# Mutations in a minibinder against a DUF11 domain-containing protein

The target is a DUF11 domain-containing protein from *Limimaricola cinnabarinus*.

Target sequence: MGTSEGTANEGFPGDRLSYRIEVINAGTEPVTDIAIFDRTPPYTALDAAPANPVALATGVTCNVATPAPAGYSGPLNWTCTGALSPGDHGSVVFVVEIVP

Starting binder: LKIVNFKDLPVKFIADGSKHGNSANITLEFPEKERKKALKLAEKLAEEMDKELAKEGLRVSIVAFKHKGKVYIEIGISPIPQ

Predicted structure:
Amino acid sequence: MGTSEGTANEGFPGDRLSYRIEVINAGTEPVTDIAIFDRTPPYTALDAAPANPVALATGVTCNVATPAPAGYSGPLNWTCTGALSPGDHGSVVFVVEIVP
Amino acid sequence: LKIVNFKDLPVKFIADGSKHGNSANITLEFPEKERKKALKLAEKLAEEMDKELAKEGLRVSIVAFKHKGKVYIEIGISPIPQ
Repeated sequence: MGTSEGTANEGFPGDRLSYRIEVINAGTEPVTDIAIFDRTPPYTALDAAPANPVALATGVTCNVATPAPAGYSGPLNWTCTGALSPGDHGSVVFVVEIVP
Repeated sequence: LKIVNFKDLPVKFIADGSKHGNSANITLEFPEKERKKALKLAEKLAEEMDKELAKEGLRVSIVAFKHKGKVYIEIGISPIPQ
């Protein structure tokens, strides 16, 4: 089983993959009304429910807006409230298991 | 709806934590009053583009945000880790 994020291992049943979506405000003005749209990759299912809520950054909270129990396959969306300040960043994460 | 230059946007996102960032980005700009329309499009694109790109070992992540009175949808295409 791989131990490094982003390190390639063969995709066999039972292997886990960790996905992270990082949002960075590299500008000089606040960013608000953040929403994130992703999904489980083909032949995978969630290993566990993702963290919910997620403290994306100081003053920015994200909630999972789709079904997300262990074993779920399909869309994964987050809806966030608050303002992401200039120079701030944060991530949402989900972990999947490869299934037959 | 307007396609904007990625270099001009203050927000960057990186799927899967890669230091290389996304393989390709497409950004759409909407008037604030069309936010609901923009979010519906983002949801549709995240599902439909992902199905096609999976054949190429690619996945789609979309981040929507508001900045200076406009709504943006940033479509990121990145490799599926092995």

Every structure and effect on binding described here comes from computation, not experiment.

## 1. Position 66

The first mutant has arginine in place of binder Lys66, a third-strand residue that forms a backbone hydrogen bond with target Thr32 and a salt bridge with target Asp33. Predicted affinity is essentially unaltered, so the starting binder remains the reference. Arginine keeps the backbone bond and touches Asp33 without the salt bridge, which therefore seems dispensable.

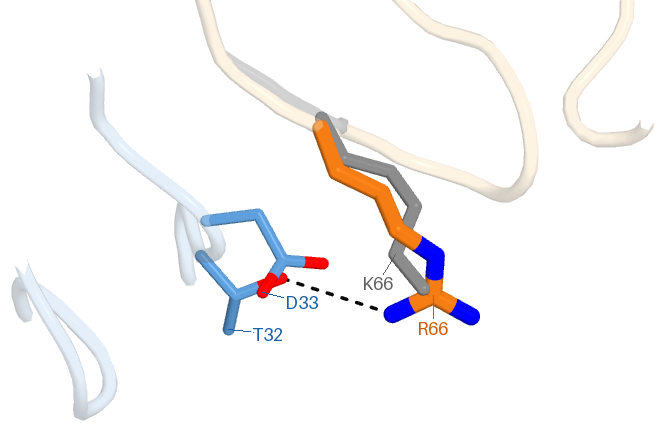
Arginine (orange) in place of Lys66 (gray), beside target Thr32 and Asp33 (blue). In every panel, a dashed line is a polar contact in that particular model; a bond that most other predictions lack is treated as absent in the text.

## 2. Position 46

Glutamine goes in place of Ala46, which touches target Phe37 from the binder's first helix. This sequence is predicted to bind more tightly and becomes the reference. Gln46 reaches target Phe37, Asp38 and Arg39, hydrogen-bonding to the last, and binder Glu47 now also meets Arg39. The longer side chain probably fills space that alanine leaves empty while presenting its amide to a polar partner.

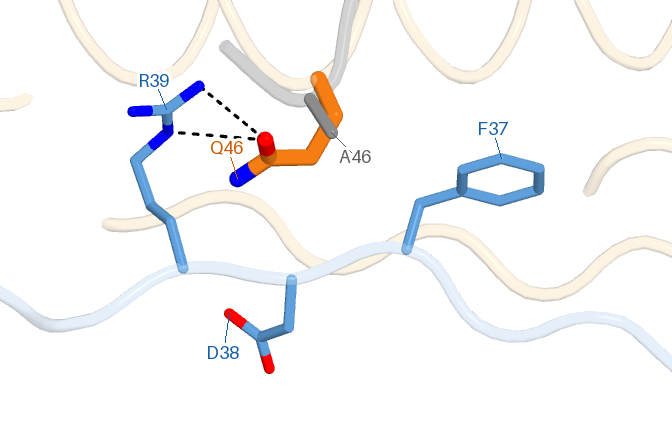
Glutamine in place of Ala46, with target Phe37, Asp38 and Arg39.

## 3. Positions 10 and 67

The binder receives lysine in place of Pro10, whose first-strand backbone pairs with target Ala26 and Gly27, and alanine in place of third-strand His67, which contacts target Glu29 and Val31. The prediction improves on the reference, and both mutations are carried forward alongside Gln46.

The first strand slides by two residues: Lys10 pairs with target Ile24, while binder Asp8 takes over Ala26 and Gly27. Ala67 only grazes the target. Lysine supplies the backbone NH that proline lacks, plausibly allowing the new register, although neither mutation is tested alone.

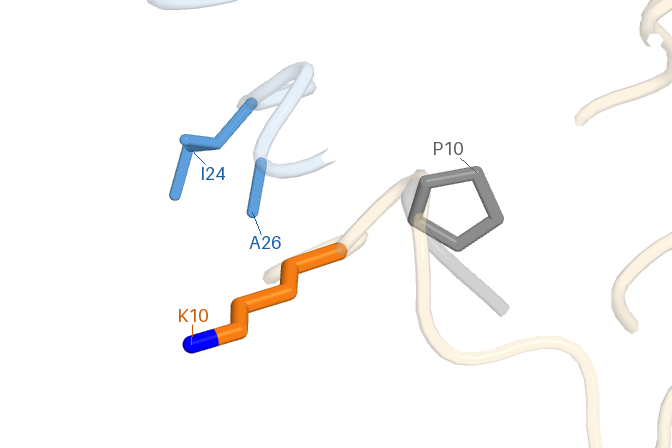
Lysine in place of Pro10 near target Ile24 and Ala26, with the old binder superposed on the new pose.

## 4. Positions 16 and 17

This mutant has glutamate in place of Asp16 and alanine in place of Gly17, both in a binder loop. Asp16 touches target Leu17 and pairs with the backbone of target Ser18; Gly17 has no lasting contact. Predicted affinity is compromised. Neither new residue holds the target, the pose shifts, and binder Asp8 loses its contacts. Either mutation might disturb the loop, since glycine and aspartate both suit tight turns.

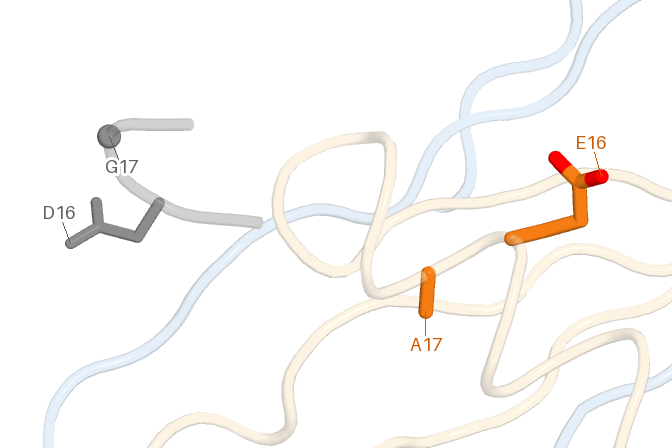
Glutamate in place of Asp16 and alanine in place of Gly17, with the old binder superposed on the new pose.

## 5. Positions 13 and 16

Leucine in place of Phe13, the binder's first-strand contact with target Ile21, accompanies glutamate in place of Asp16, its loop contact with target Leu17 and Ser18. The sequence is predicted to bind more loosely. Both positions disengage, as does binder Asp8. Leucine may be too short to substitute for the ring, but Glu16 also appears in the previous mutant and could be responsible.

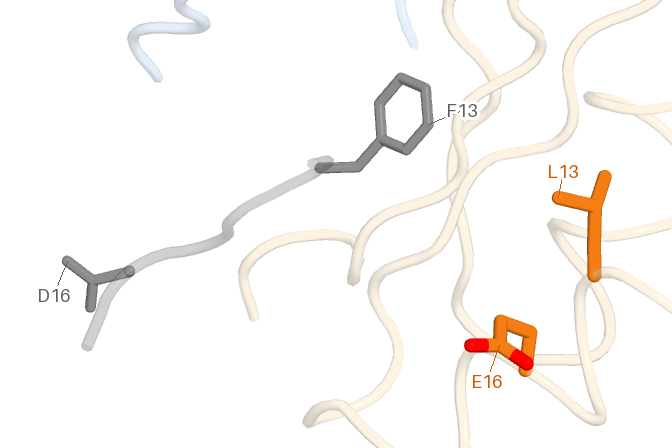
Leucine in place of Phe13 and glutamate in place of Asp16, with the old binder superposed on the new pose.

## 6. Positions 63 and 64

The binder's third strand takes proline in place of Val63, which rests against target Ile36, and lysine in place of Ala64, whose backbone pairs with target Ala35. The prediction falls far below the reference. No reliable bound arrangement emerges, so new contacts cannot be assigned. Proline may distort the pairing strand, and lysine may not fit where alanine does.

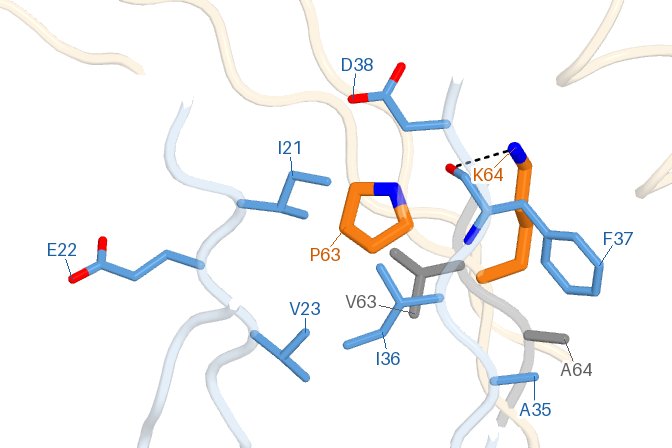
Proline in place of Val63 and lysine in place of Ala64, with target residues 21–23 and 35–38.

## 7. Positions 10 and 13

The first strand carries histidine in place of Lys10, which contacts target Ile24 and Ala26, and arginine in place of Phe13, which contacts target Ile21. Modelled affinity declines. His10 retains only the backbone bond to Ile24, while Arg13 turns to target Tyr19 and forms a salt bridge with target Asp38. That charge pair apparently cannot make up for the lost nonpolar packing.

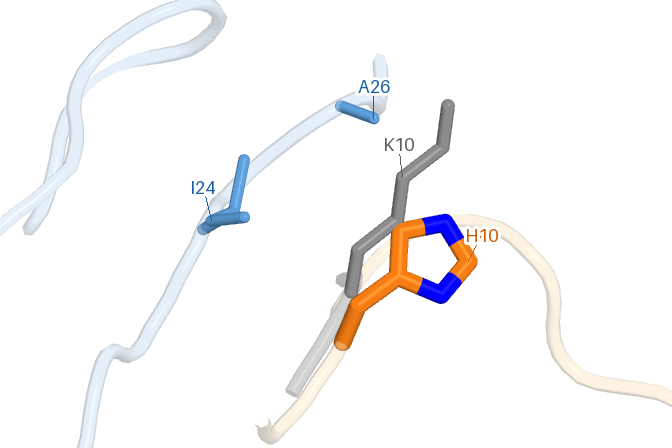
Histidine in place of Lys10, with target Ile24 and Ala26.

## 8. Position 12

Arginine goes in place of binder Lys12, which pairs with the backbone of target Glu22 and lies against target Ile24. Binding is predicted to be about as tight, and the reference stands. Arg12 preserves both contacts and adds a salt bridge to Glu22. Water competes for surface charges, which may explain the lack of benefit.

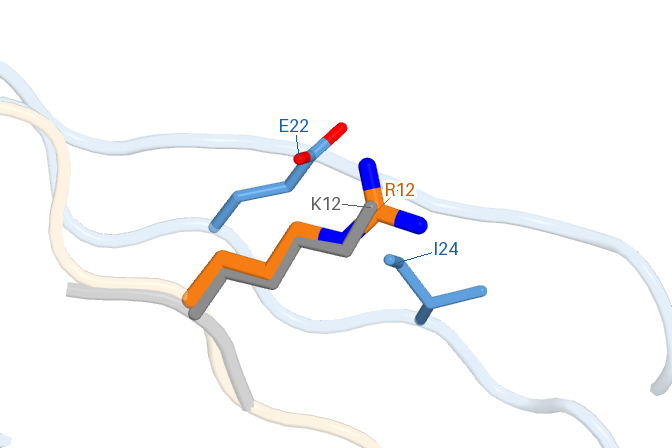
Arginine in place of Lys12, with target Glu22 and Ile24.

## 9. Positions 9 and 39

This mutant has asparagine in place of first-strand Leu9, which touches target Ile24, Asn25 and Val31, and isoleucine in place of helical Leu39, which touches target Phe37. The prediction matches the reference. Ile39 maintains the hydrophobic contact, but Asn9 and neighbouring Asp8 both release the target, suggesting that this end of the strand contributes little.

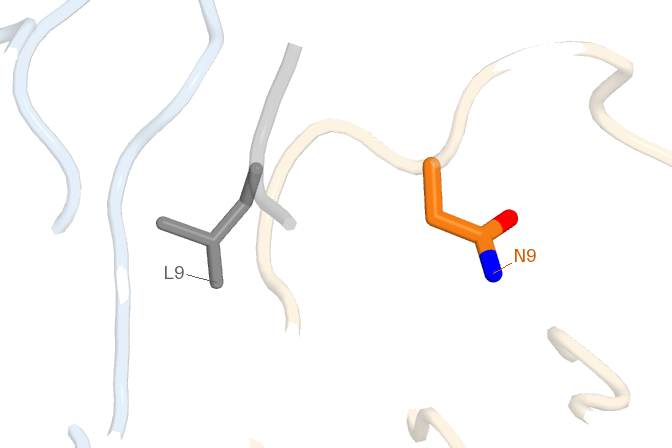
Asparagine in place of Leu9, with the old binder superposed on the new pose.

## 10. Position 67

The binder takes methionine in place of Ala67, which only brushes target Pro30 and Val31. Predicted affinity hardly changes. Met67 reaches target Glu29 and Val31, but contacts are lost between binder Lys10 and target Ile24, and between binder Val63 and target Ile36. The gains and losses may cancel.

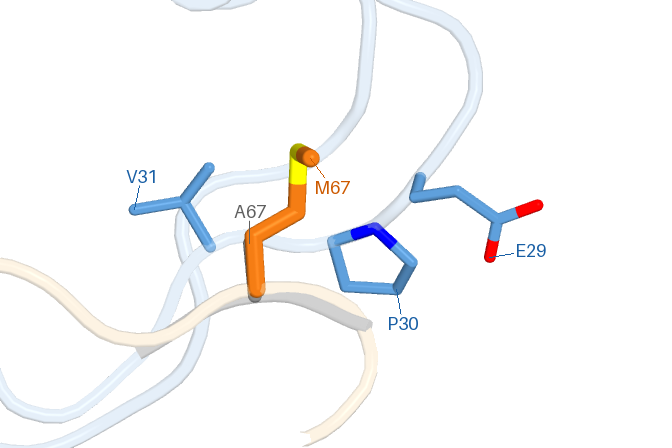
Methionine in place of Ala67, with target Glu29, Pro30 and Val31.

## 11. Positions 13 and 46

Histidine in place of Phe13, the partner of target Ile21, is combined with asparagine in place of Gln46, which spans target Phe37 to Arg39. The sequence is expected to bind more loosely. His13 scarcely reaches Ile21. Asn46 hydrogen-bonds to Arg39 and the Phe37 backbone but no longer lies against Arg39. Reduced packing at either position could account for the decline.

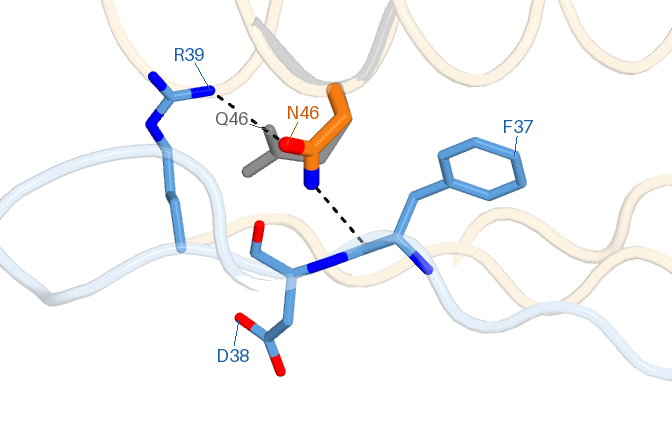
Asparagine in place of Gln46, with target Phe37, Asp38 and Arg39.

## 12. Positions 11 and 12

The first strand has lysine in place of Val11, which touches target Val23, and phenylalanine in place of Lys12, which contacts target Glu22 and Ile24. The prediction is level with the reference. Yet the pose shifts, and both new residues, along with binder Asp8, lack lasting contacts. These losses leave the outcome unexplained.

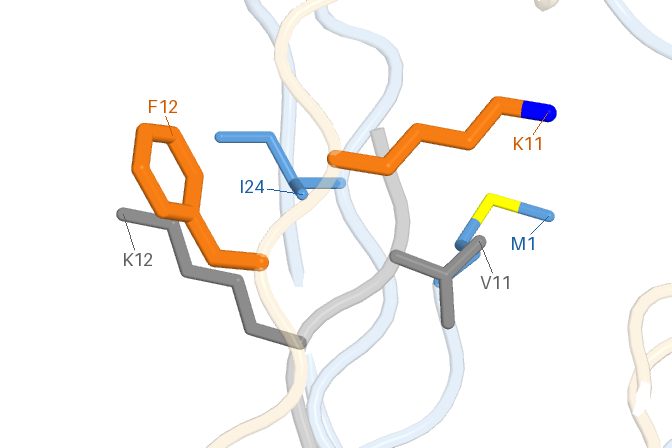
Lysine in place of Val11 and phenylalanine in place of Lys12, with target Met1 and Ile24 and the old binder superposed on the new pose.

## 13. Positions 43 and 63

The binder receives lysine in place of helical Glu43, which lies against target Phe37, and threonine in place of Val63, which meets target Ile36. Computed affinity is compromised. Lys43 still touches Phe37, whereas Thr63 only skims Ile36. A hydroxyl probably suits this nonpolar neighbour poorly, though the charge reversal may also matter, since binder Glu47 loses contact with target Arg39.

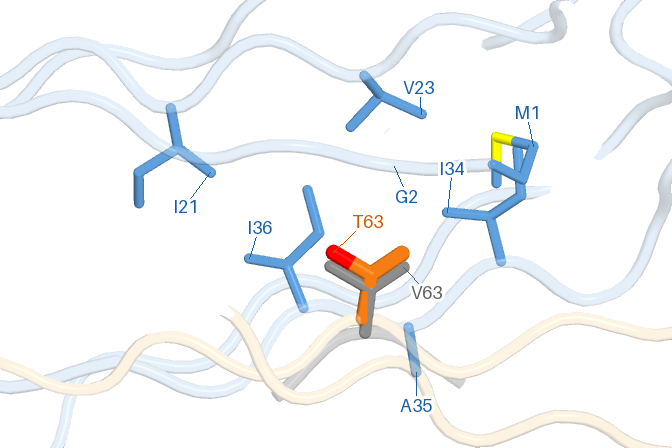
Threonine in place of Val63, with target residues including Ile34, Ala35 and Ile36.

## 14. Positions 15 and 16

This mutant has leucine in place of first-strand Ala15, which touches target Tyr19, and asparagine in place of Asp16, which contacts target Leu17 and Ser18. Its predicted binding is about as tight as before. Leu15 keeps the Tyr19 contact, while Asn16 loses the backbone bond to Ser18. Loss of that bond alone is therefore unlikely to explain the two Glu16 results.

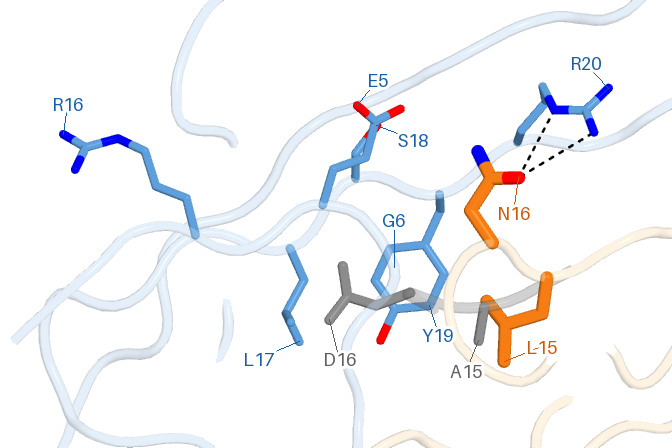
Leucine in place of Ala15 and asparagine in place of Asp16, with target residues including Leu17, Ser18 and Tyr19.

## 15. Positions 59 and 62

The third strand takes tyrosine in place of Arg59, which touches target Tyr19 and forms a salt bridge with target Asp38, and arginine in place of Ile62, which meets target Phe37 through backbone and side chain. The prediction is a large regression from the reference. Tyr59 contacts target Arg39 and Pro41 instead. Arg62 stays with Phe37, but binder Ala42 and Glu43 lose it. The lost salt bridge and a charge crowding the aromatic ring are both plausible causes.

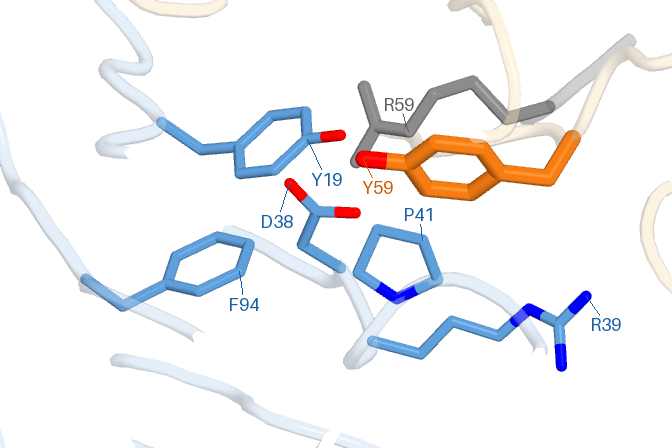
Tyrosine in place of Arg59, with target Tyr19, Asp38, Arg39, Pro41 and Phe94.

## 16. Positions 13 and 62

The binder has threonine in place of Phe13, beside target Ile21, and leucine in place of Ile62, beside target Phe37. Predicted affinity falls. Leu62 preserves the Phe37 contacts, but Thr13 hardly reaches Ile21 and binder Lys10 loses its packing. Removal of the ring is the likelier cause, though it is not isolated.

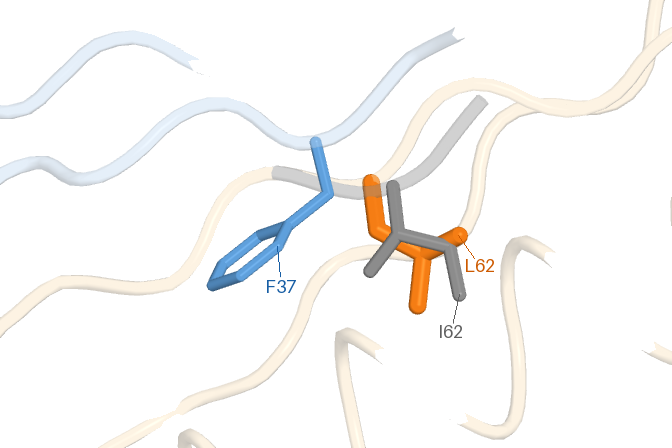
Leucine in place of Ile62, with target Phe37.

## The best design and what the target favors

The third mutant is the best overall, with a confidently modelled interface. It carries lysine in place of Pro10, glutamine in place of Ala46 and alanine in place of His67.

Final binder: LKIVNFKDLKVKFIADGSKHGNSANITLEFPEKERKKALKLAEKLQEEMDKELAKEGLRVSIVAFKAKGKVYIEIGISPIPQ

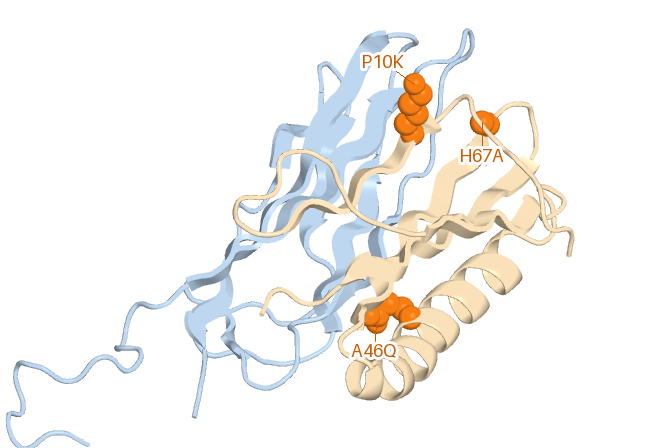
The final complex, with the target pale blue, the binder pale orange and the mutated side chains as orange spheres.

The predictions favor a binder that pairs its first strand with target Arg20 to Ile24 and its third with target Thr32 to Phe37. Nonpolar side chains appear to support that pairing: Phe13 against target Ile21, Val63 against target Ile36, and Leu39, Ala42 and Ile62 around target Phe37. Every mutant lacking Phe13 fares worse, although each carries a second mutation. The clearest single gain is a long polar side chain, Gln46, reaching target Arg39. Binder Asp50 and Arg59 supply complementary charges for target Arg39 and Asp38.

Binder positions 9, 11, 12, 15, 66 and 67 appear tolerant, and neither an added salt bridge at 12 nor extra bulk at 67 brings a predicted gain. The predictions argue against proline in the paired strands, glutamate at 16, polar replacements at 13 and 63, and exchanging Arg59 and Ile62 together for tyrosine and arginine.